# Reading a nanobody interface on a glutaredoxin

One leucine stands out at this site on a glutaredoxin from Reinekea. It sits in a strand, and in our starting model both the CDR1 and CDR3 loops of a nanobody hydrogen-bond to its backbone. Every structure and outcome here is a computed view of the interface, with no lab measurement behind it.

Here is the target: MRPILSENLAHPAIQAKLGGDQSLLNEVRQAIGRHAVVVVGMKQNPVVKSSRKLLDEQQVEHLYLEYGSYMSKWRERLAIKMWTGFETFPQIFIGGALIGGYTDLKALVAAGELKALLAAGSV

Here is the starting nanobody: EVQLVESGGGLVQPGGSLTLSCAASGFTISNAYLAWYRQAPGKKRELVAGINIVEVAKYMDSVKGRFTISRDNAKNSVYLQMNSLRAEDTAVYYCATSTFVGGKRLGPGEGGLLWGQGTLVTVSS

In silico complex, binder last:
């Protein structure tokens, strides 16, 4: 289990600041609850573009949530990373599970397991 | 080593209740899809309930309103509360998760899932 500082070890005056700017988390959580594949990304990120192209090539529909660019919404993106514990974008959710980023999606496709994960997670 | 270990199975009368537990080790369930499957003698393994990382749960029709899947990330465990049990619920119950979580392959899975060993539930007078 990854270490997370317990909130009772944080001074009460700063507890409201923990987790950063969480204004986008409801939308991301709702998307994961409603869609079999969700890609959370940002503008001008070639790895996000590669991820979406790979899903399209596999004929896998996905919801794409785009939050800012290198110069904008970095605080909001940081809060998503704090929530999932995954440090980079894109963050790709398949069948209601975080599978990782582009290199992880590519490995999943190369192993021939993408369609099986979609079927397993769709309940 | 990654493992899923089911417990809580047993013999119970029709109309009774039983709670199944599945303890995960070797990985953290926080970003994982988790499910319960069952297999009755001579039948194919079937999905009973699944729960995703945002705690949205789905159930097969015959168990809706009677069974509840839940997860406890702090205990690294998933549960199946089974109420109003019927004879047709008799089966071996299996805990399952995705073979890939957070960029890590958890093991040699079949059909995209990693499986536990199962726990027997018998509903009989």
């Amino acid at each position: 289990m990854r270490p997370i500082l317990s909130e009772n070890l944080a001074h009460p005056a700063i507890q409201a600041k923990l987790g950063g700017d969480q204004s986008l988390l409801n939308e991301v959580r709702q998307a994961i609850g409603r869609h079999a594949v969700v890609v959370v990304g940002m503008k001008q990120n070639p790895v996000v573009k590669s991820s979406r192209k790979l899903l399209d090539e596999q004929q896998v529909e996905h919801l794409y949530l785009e939050y800012g660019s290198y110069m904008s919404k970095w605080r909001e993106r940081l809060a998503i990373k704090m929530w999932t514990g995954f440090e980079t974008f894109p963050q790709i959710f398949i069948g209601g599970a975080l599978i990782g980023g582009y290199t992880d999606l590519k490995a999943l496709v190369a192993a021939g397991e993408l369609k099986a994960l979609l079927a397993a997670g769709s309940v | 080593e990654v493992q899923l270990v089911e417990s809580g199975g047993g013999l119970v009368q029709p109309g009774g209740s039983l709670t199944l537990s599945c303890a995960a080790s070797g990985f953290t369930i926080s970003n994982a899809y988790l499910a319960w499957y069952r297999q009755a003698p001579g039948k194919k393994r079937e999905l009973v309930a699944g729960i995703n990382i945002v705690e949205v749960a789905k159930y097969m029709d015959s168990v809706k309103g009677r069974f509840t899947i839940s997860r406890d990330n702090a205990k690294n465990s998933v549960y199946l509360q089974m109420n109003s049990l019927r004879a047709e619920d008799t089966a071996v119950y299996y805990c399952a998760t995705s073979t890939f979580v957070g960029g890590k392959r958890l093991g040699p899975g079949e059909g995209g899932l990693l499986w536990g060993q199962g726990t027997l539930v018998t509903v009989s007078s």

Numbering runs sequentially along each chain, without an antibody scheme. Each substitution is made on the best sequence so far, which we call the working design, and is judged against it.

## CDR1 at the strand, CDR2 at the target's tail

We begin with N31I in CDR1. The binder's N31 lies against that leucine, target L98, pairs with its backbone, and hydrogen-bonds to the backbone of target T84. The substitution is predicted to weaken binding. No reliable pose emerges, but a plausible cause is that an isoleucine side chain cannot hydrogen-bond.

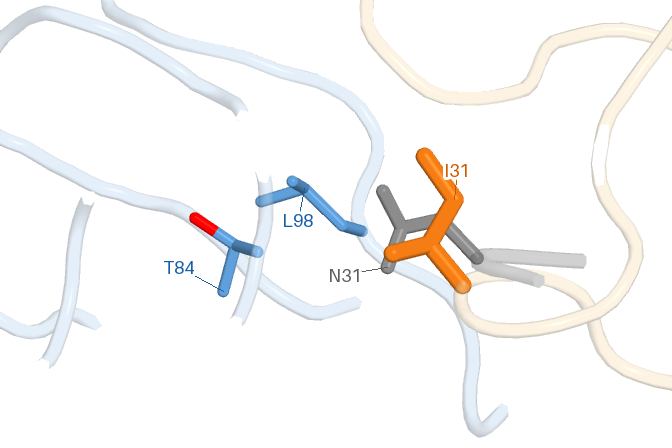
N31I beside target T84 and L98, with the old side chain gray, the new one orange and target residues blue. In every panel, a dashed line is a polar contact in that particular model; the text goes by what most predictions agree on, which may be fewer bonds.

Next comes K58W in CDR2, where lysine rests against V123, the target's terminal residue. This design is far less likely to bind, by the model. Its placement is uncertain; perhaps a rigid indole cannot settle where a flexible lysine can.

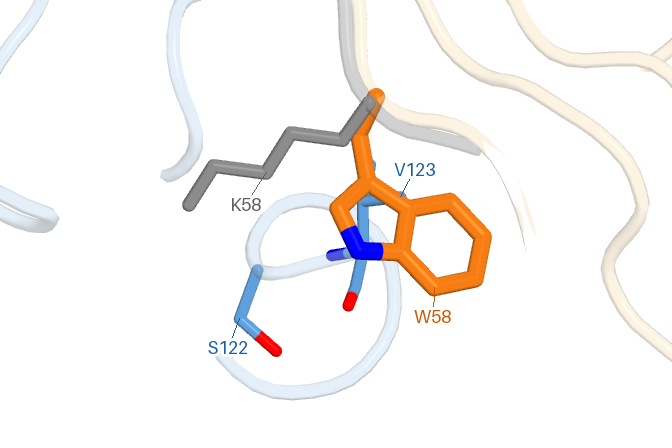
K58W laid onto the working design's pose, near target S122 and V123.

N31G removes the side chain from the binder residue that meets target T84 and L98. The predicted effect is strongly negative, and the complex is poorly defined. Glycine, like isoleucine, lacks the amide, and it also gives up packing and loosens the loop, which may explain the larger penalty.

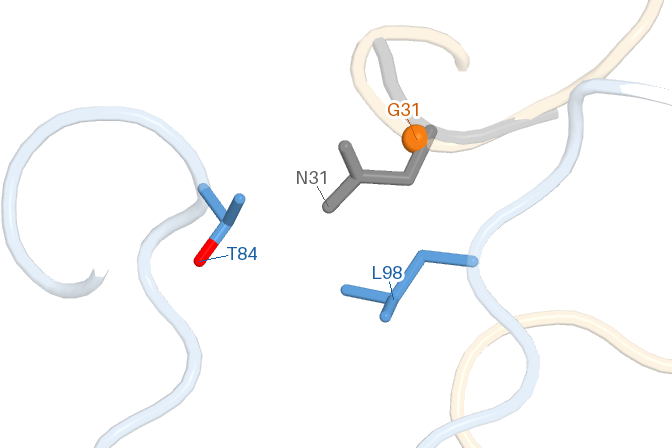
N31G with target T84 and L98.

## The strand backbone and the patch around target I32

Still on the starting sequence, we turn to G102I in CDR3. This glycine shares a backbone hydrogen bond with target L98. The design is predicted to bind much worse. Without a trustworthy pose, we can only infer that a branched side chain crowds the approach to the strand.

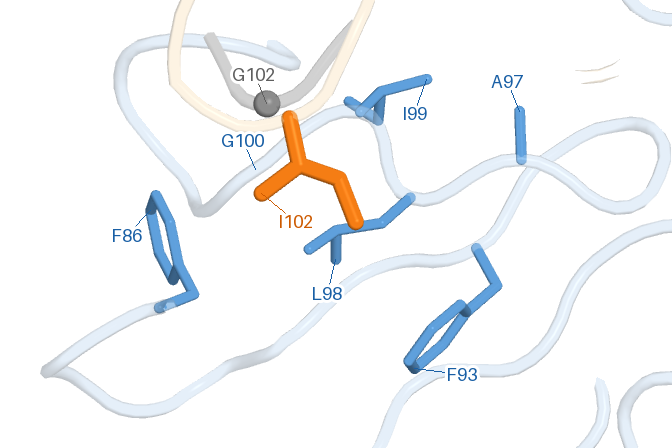
G102I overlaid on the working design's pose, among target F86, F93 and A97 to G100.

V54T alters a CDR2 valine that nestles against target R29, I32 and W83. It is predicted to be very damaging, and the model settles on no clear arrangement. Threonine has nearly the shape of valine, so the likely cost is placing a hydroxyl against a largely nonpolar surface.

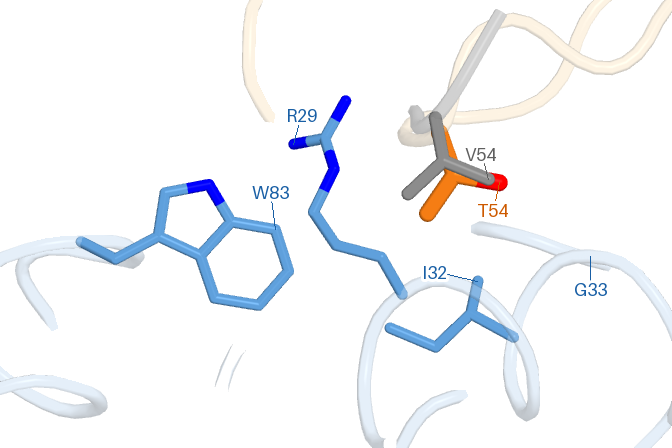
V54T laid onto the working design's pose, facing target R29, I32 and W83.

In the same loop, N52H replaces an asparagine that touches target G96. By the model, binding becomes far less likely. The new contacts cannot be read with confidence, though the ring may be too large so close to the target's backbone.

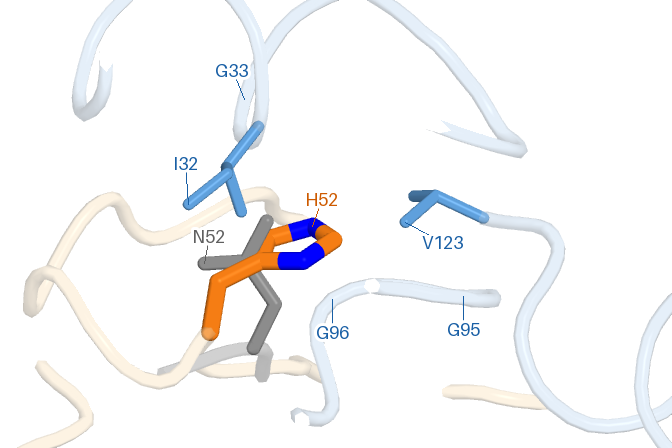
N52H near target I32, G95, G96 and V123.

G102F puts an aromatic ring on the binder residue that pairs with target L98. Binding is predicted to weaken sharply, with no dependable pose. Taken with isoleucine, this suggests that bulky hydrophobic groups fit poorly here.

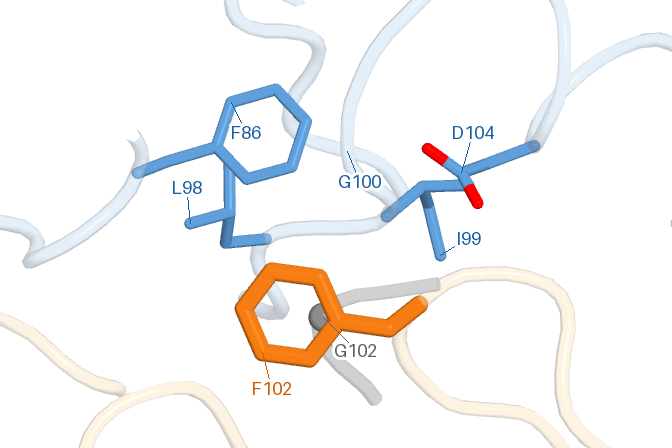
G102F beside target F86, L98, I99, G100 and D104.

Now consider I53T. The binder's I53 contacts target I32, F93 and G96, and its backbone hydrogen-bonds to that of G96. This design is predicted to bind far worse, and its docking is unresolved. A shorter, more polar side chain probably covers the hydrophobic patch less well.

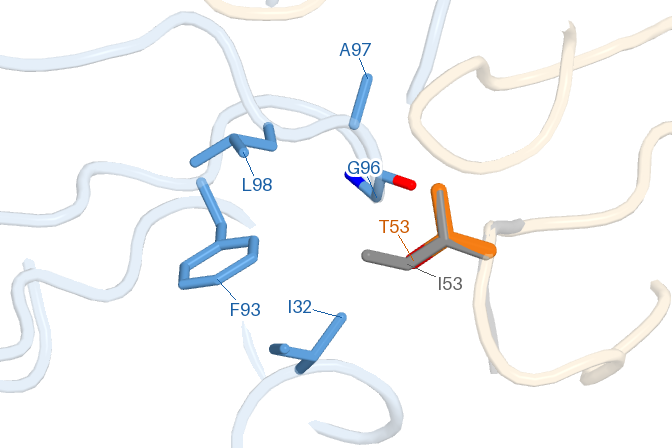
I53T overlaid on the working design's pose, with target I32, F93 and G96.

With G102S, the glycine bonded to target L98 acquires a small polar side chain. The predicted effect is positive, and this becomes the working design. Serine keeps the backbone bond; elsewhere, binder F100 gains contact with target I99, while binder Y33 loses contact with target V123. Serine may be small enough to fit where isoleucine and phenylalanine seem not to, while steadying the loop more than glycine does.

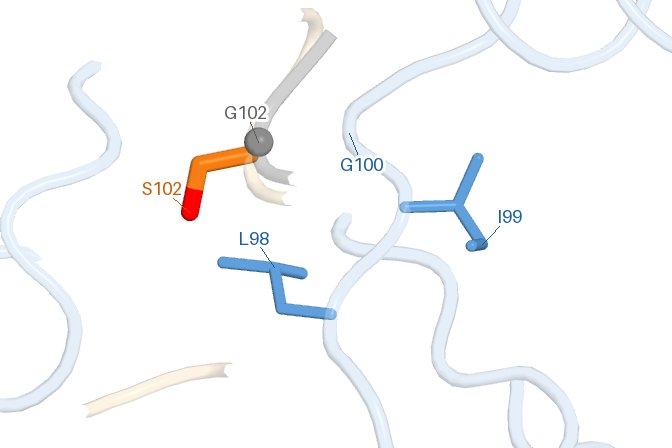
G102S alongside target L98, I99 and G100.

Carrying S102 forward, V54D introduces a charge where valine meets target R29, I32 and W83. The substitution is predicted to weaken binding greatly, and no convincing complex results. You might expect R29 to welcome an aspartate, but this and V54T both suggest that nonpolar packing matters more.

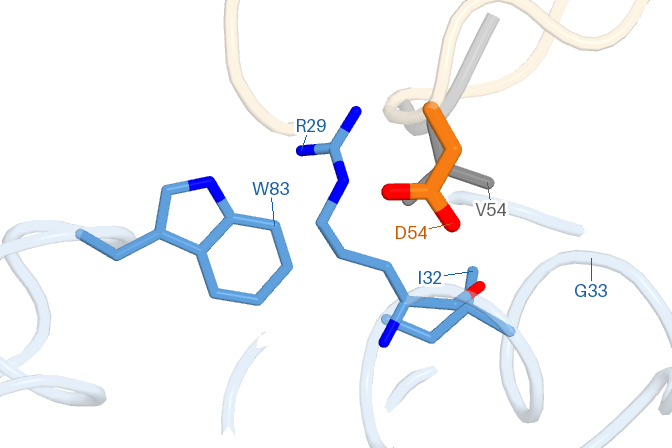
V54D laid onto the working design's pose, near target R29, I32 and W83.

## CDR3 by the helices and strand, CDR2 at its patch

T99S trims a methyl group from a CDR3 residue that only grazes target E113. This design is more likely to bind, by the model, so S99 joins S102 in the working design. The serine just brushes target E113 and L117, and these contacts do not explain the gain.

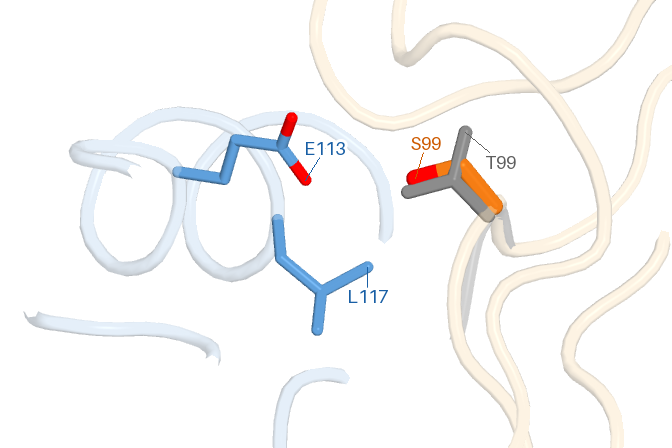
T99S with target E113 and L117.

S102D places a carboxylate on the binder residue paired with the backbone of target L98. It is predicted to be damaging, and serine stays. The backbone bond survives, which points to the side chain: aspartate's extra size, or the cost of partly burying its charge, may be the trouble.

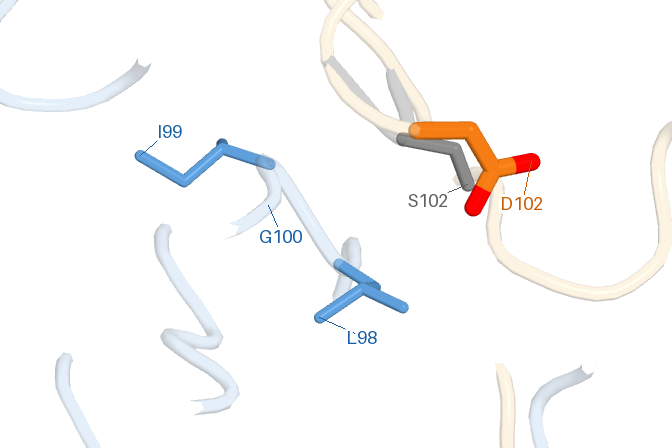
S102D alongside target L98, I99 and G100.

Back in CDR2, I53N swaps an amide for the hydrocarbon that meets target I32, F93 and G96. The predicted effect is large and negative. The model cannot place this nanobody reliably, but as with threonine, lost hydrophobic contact is the likely reason.

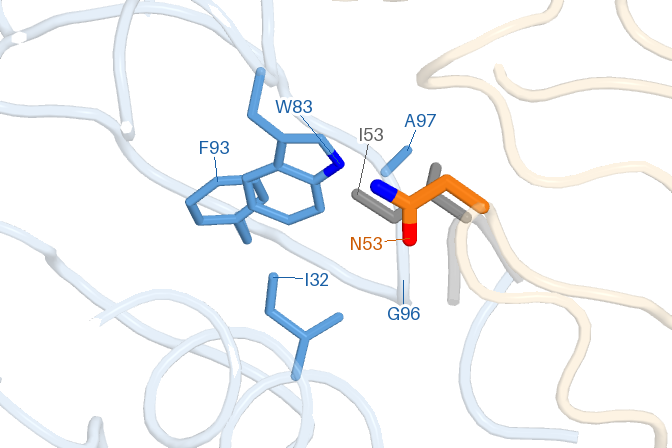
I53N overlaid on the working design's pose, among target I32, W83, F93 and G96.

F100W enlarges a CDR3 ring that, in the working design, leans on target I99, D104 and L108. The substitution is predicted to strengthen binding and is carried forward. Tryptophan keeps I99 and L108, trades D104 for A107, and hydrogen-bonds to target E113. The indole seems suited to this spot, offering a broad face to the nonpolar residues and an NH to the nearby carboxylate.

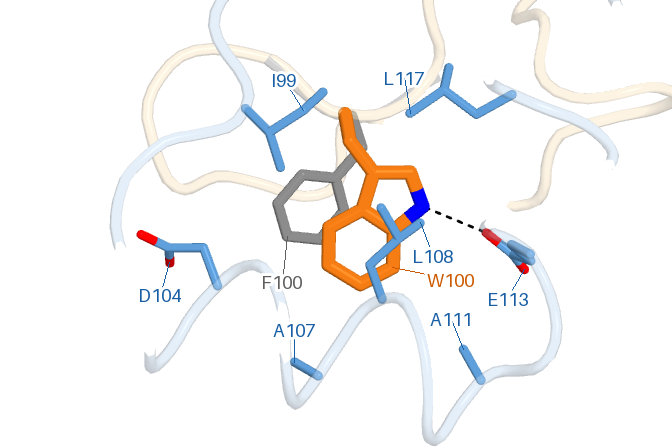
F100W among target I99, D104, A107, L108 and E113.

Next door, S99W replaces the serine that lightly touches target E113 and L117. This design is predicted to bind much worse. The new ring lies against target L108 and E113, but binder W100 loses its hydrogen bond to E113, and binder K58 loses one to the backbone of target S122. The added bulk probably disturbs interactions worth more than the packing it brings.

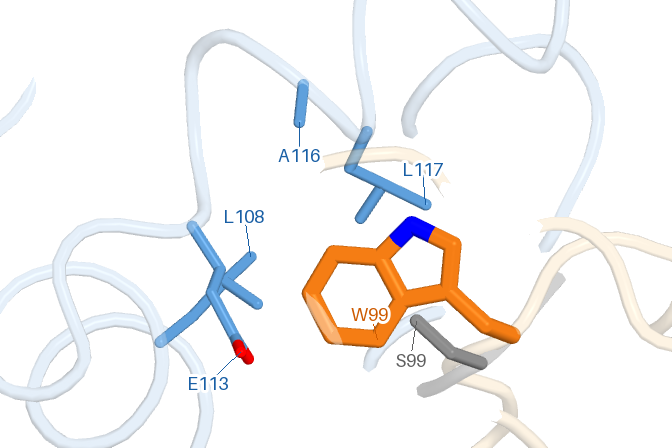
S99W near target L108, E113, A116 and L117.

## The whole interface

The best design overall carries T99S/F100W/G102S, all in CDR3. It is predicted to bind far better than the start, and its interface is modelled with confidence.

Here is its sequence: EVQLVESGGGLVQPGGSLTLSCAASGFTISNAYLAWYRQAPGKKRELVAGINIVEVAKYMDSVKGRFTISRDNAKNSVYLQMNSLRAEDTAVYYCATSSWVSGKRLGPGEGGLLWGQGTLVTVSS

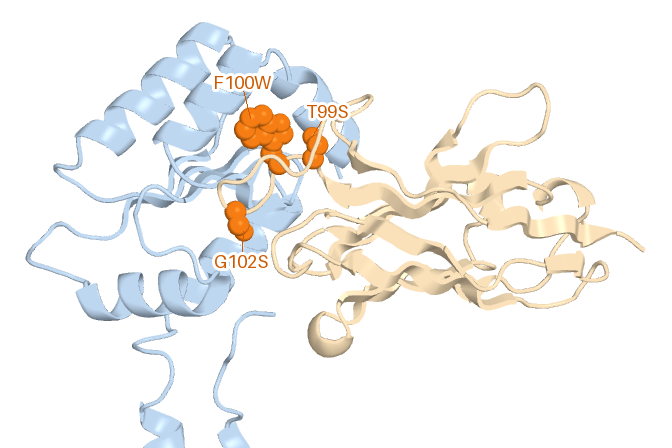
The final complex, with the target pale blue, the binder pale orange and the side chains of T99S/F100W/G102S as orange spheres.

So what does this target want from a binder? The predictions favor backbone hydrogen bonds to target G96, L98 and I99, supplied by binder I53, N31, S102 and G103. They prefer asparagine at 31 over isoleucine or glycine, and a small, neutral serine at 102 over glycine, aspartate or a bulky hydrophobe.

On the patch around target I32, W83 and F93, they favor the branched, nonpolar side chains of binder I53 and V54. By target I99 and L108, they favor tryptophan at binder position 100, which also hydrogen-bonds to target E113. Binder R105 forms a salt bridge with that same glutamate, though no substitution tests its worth.

What the predictions disfavor is polarity at binder positions 53 and 54, and added bulk around the main contacts: asparagine at 52, lysine at 58 and serine at 99 and 102 all fare much better than the rings tried in their place.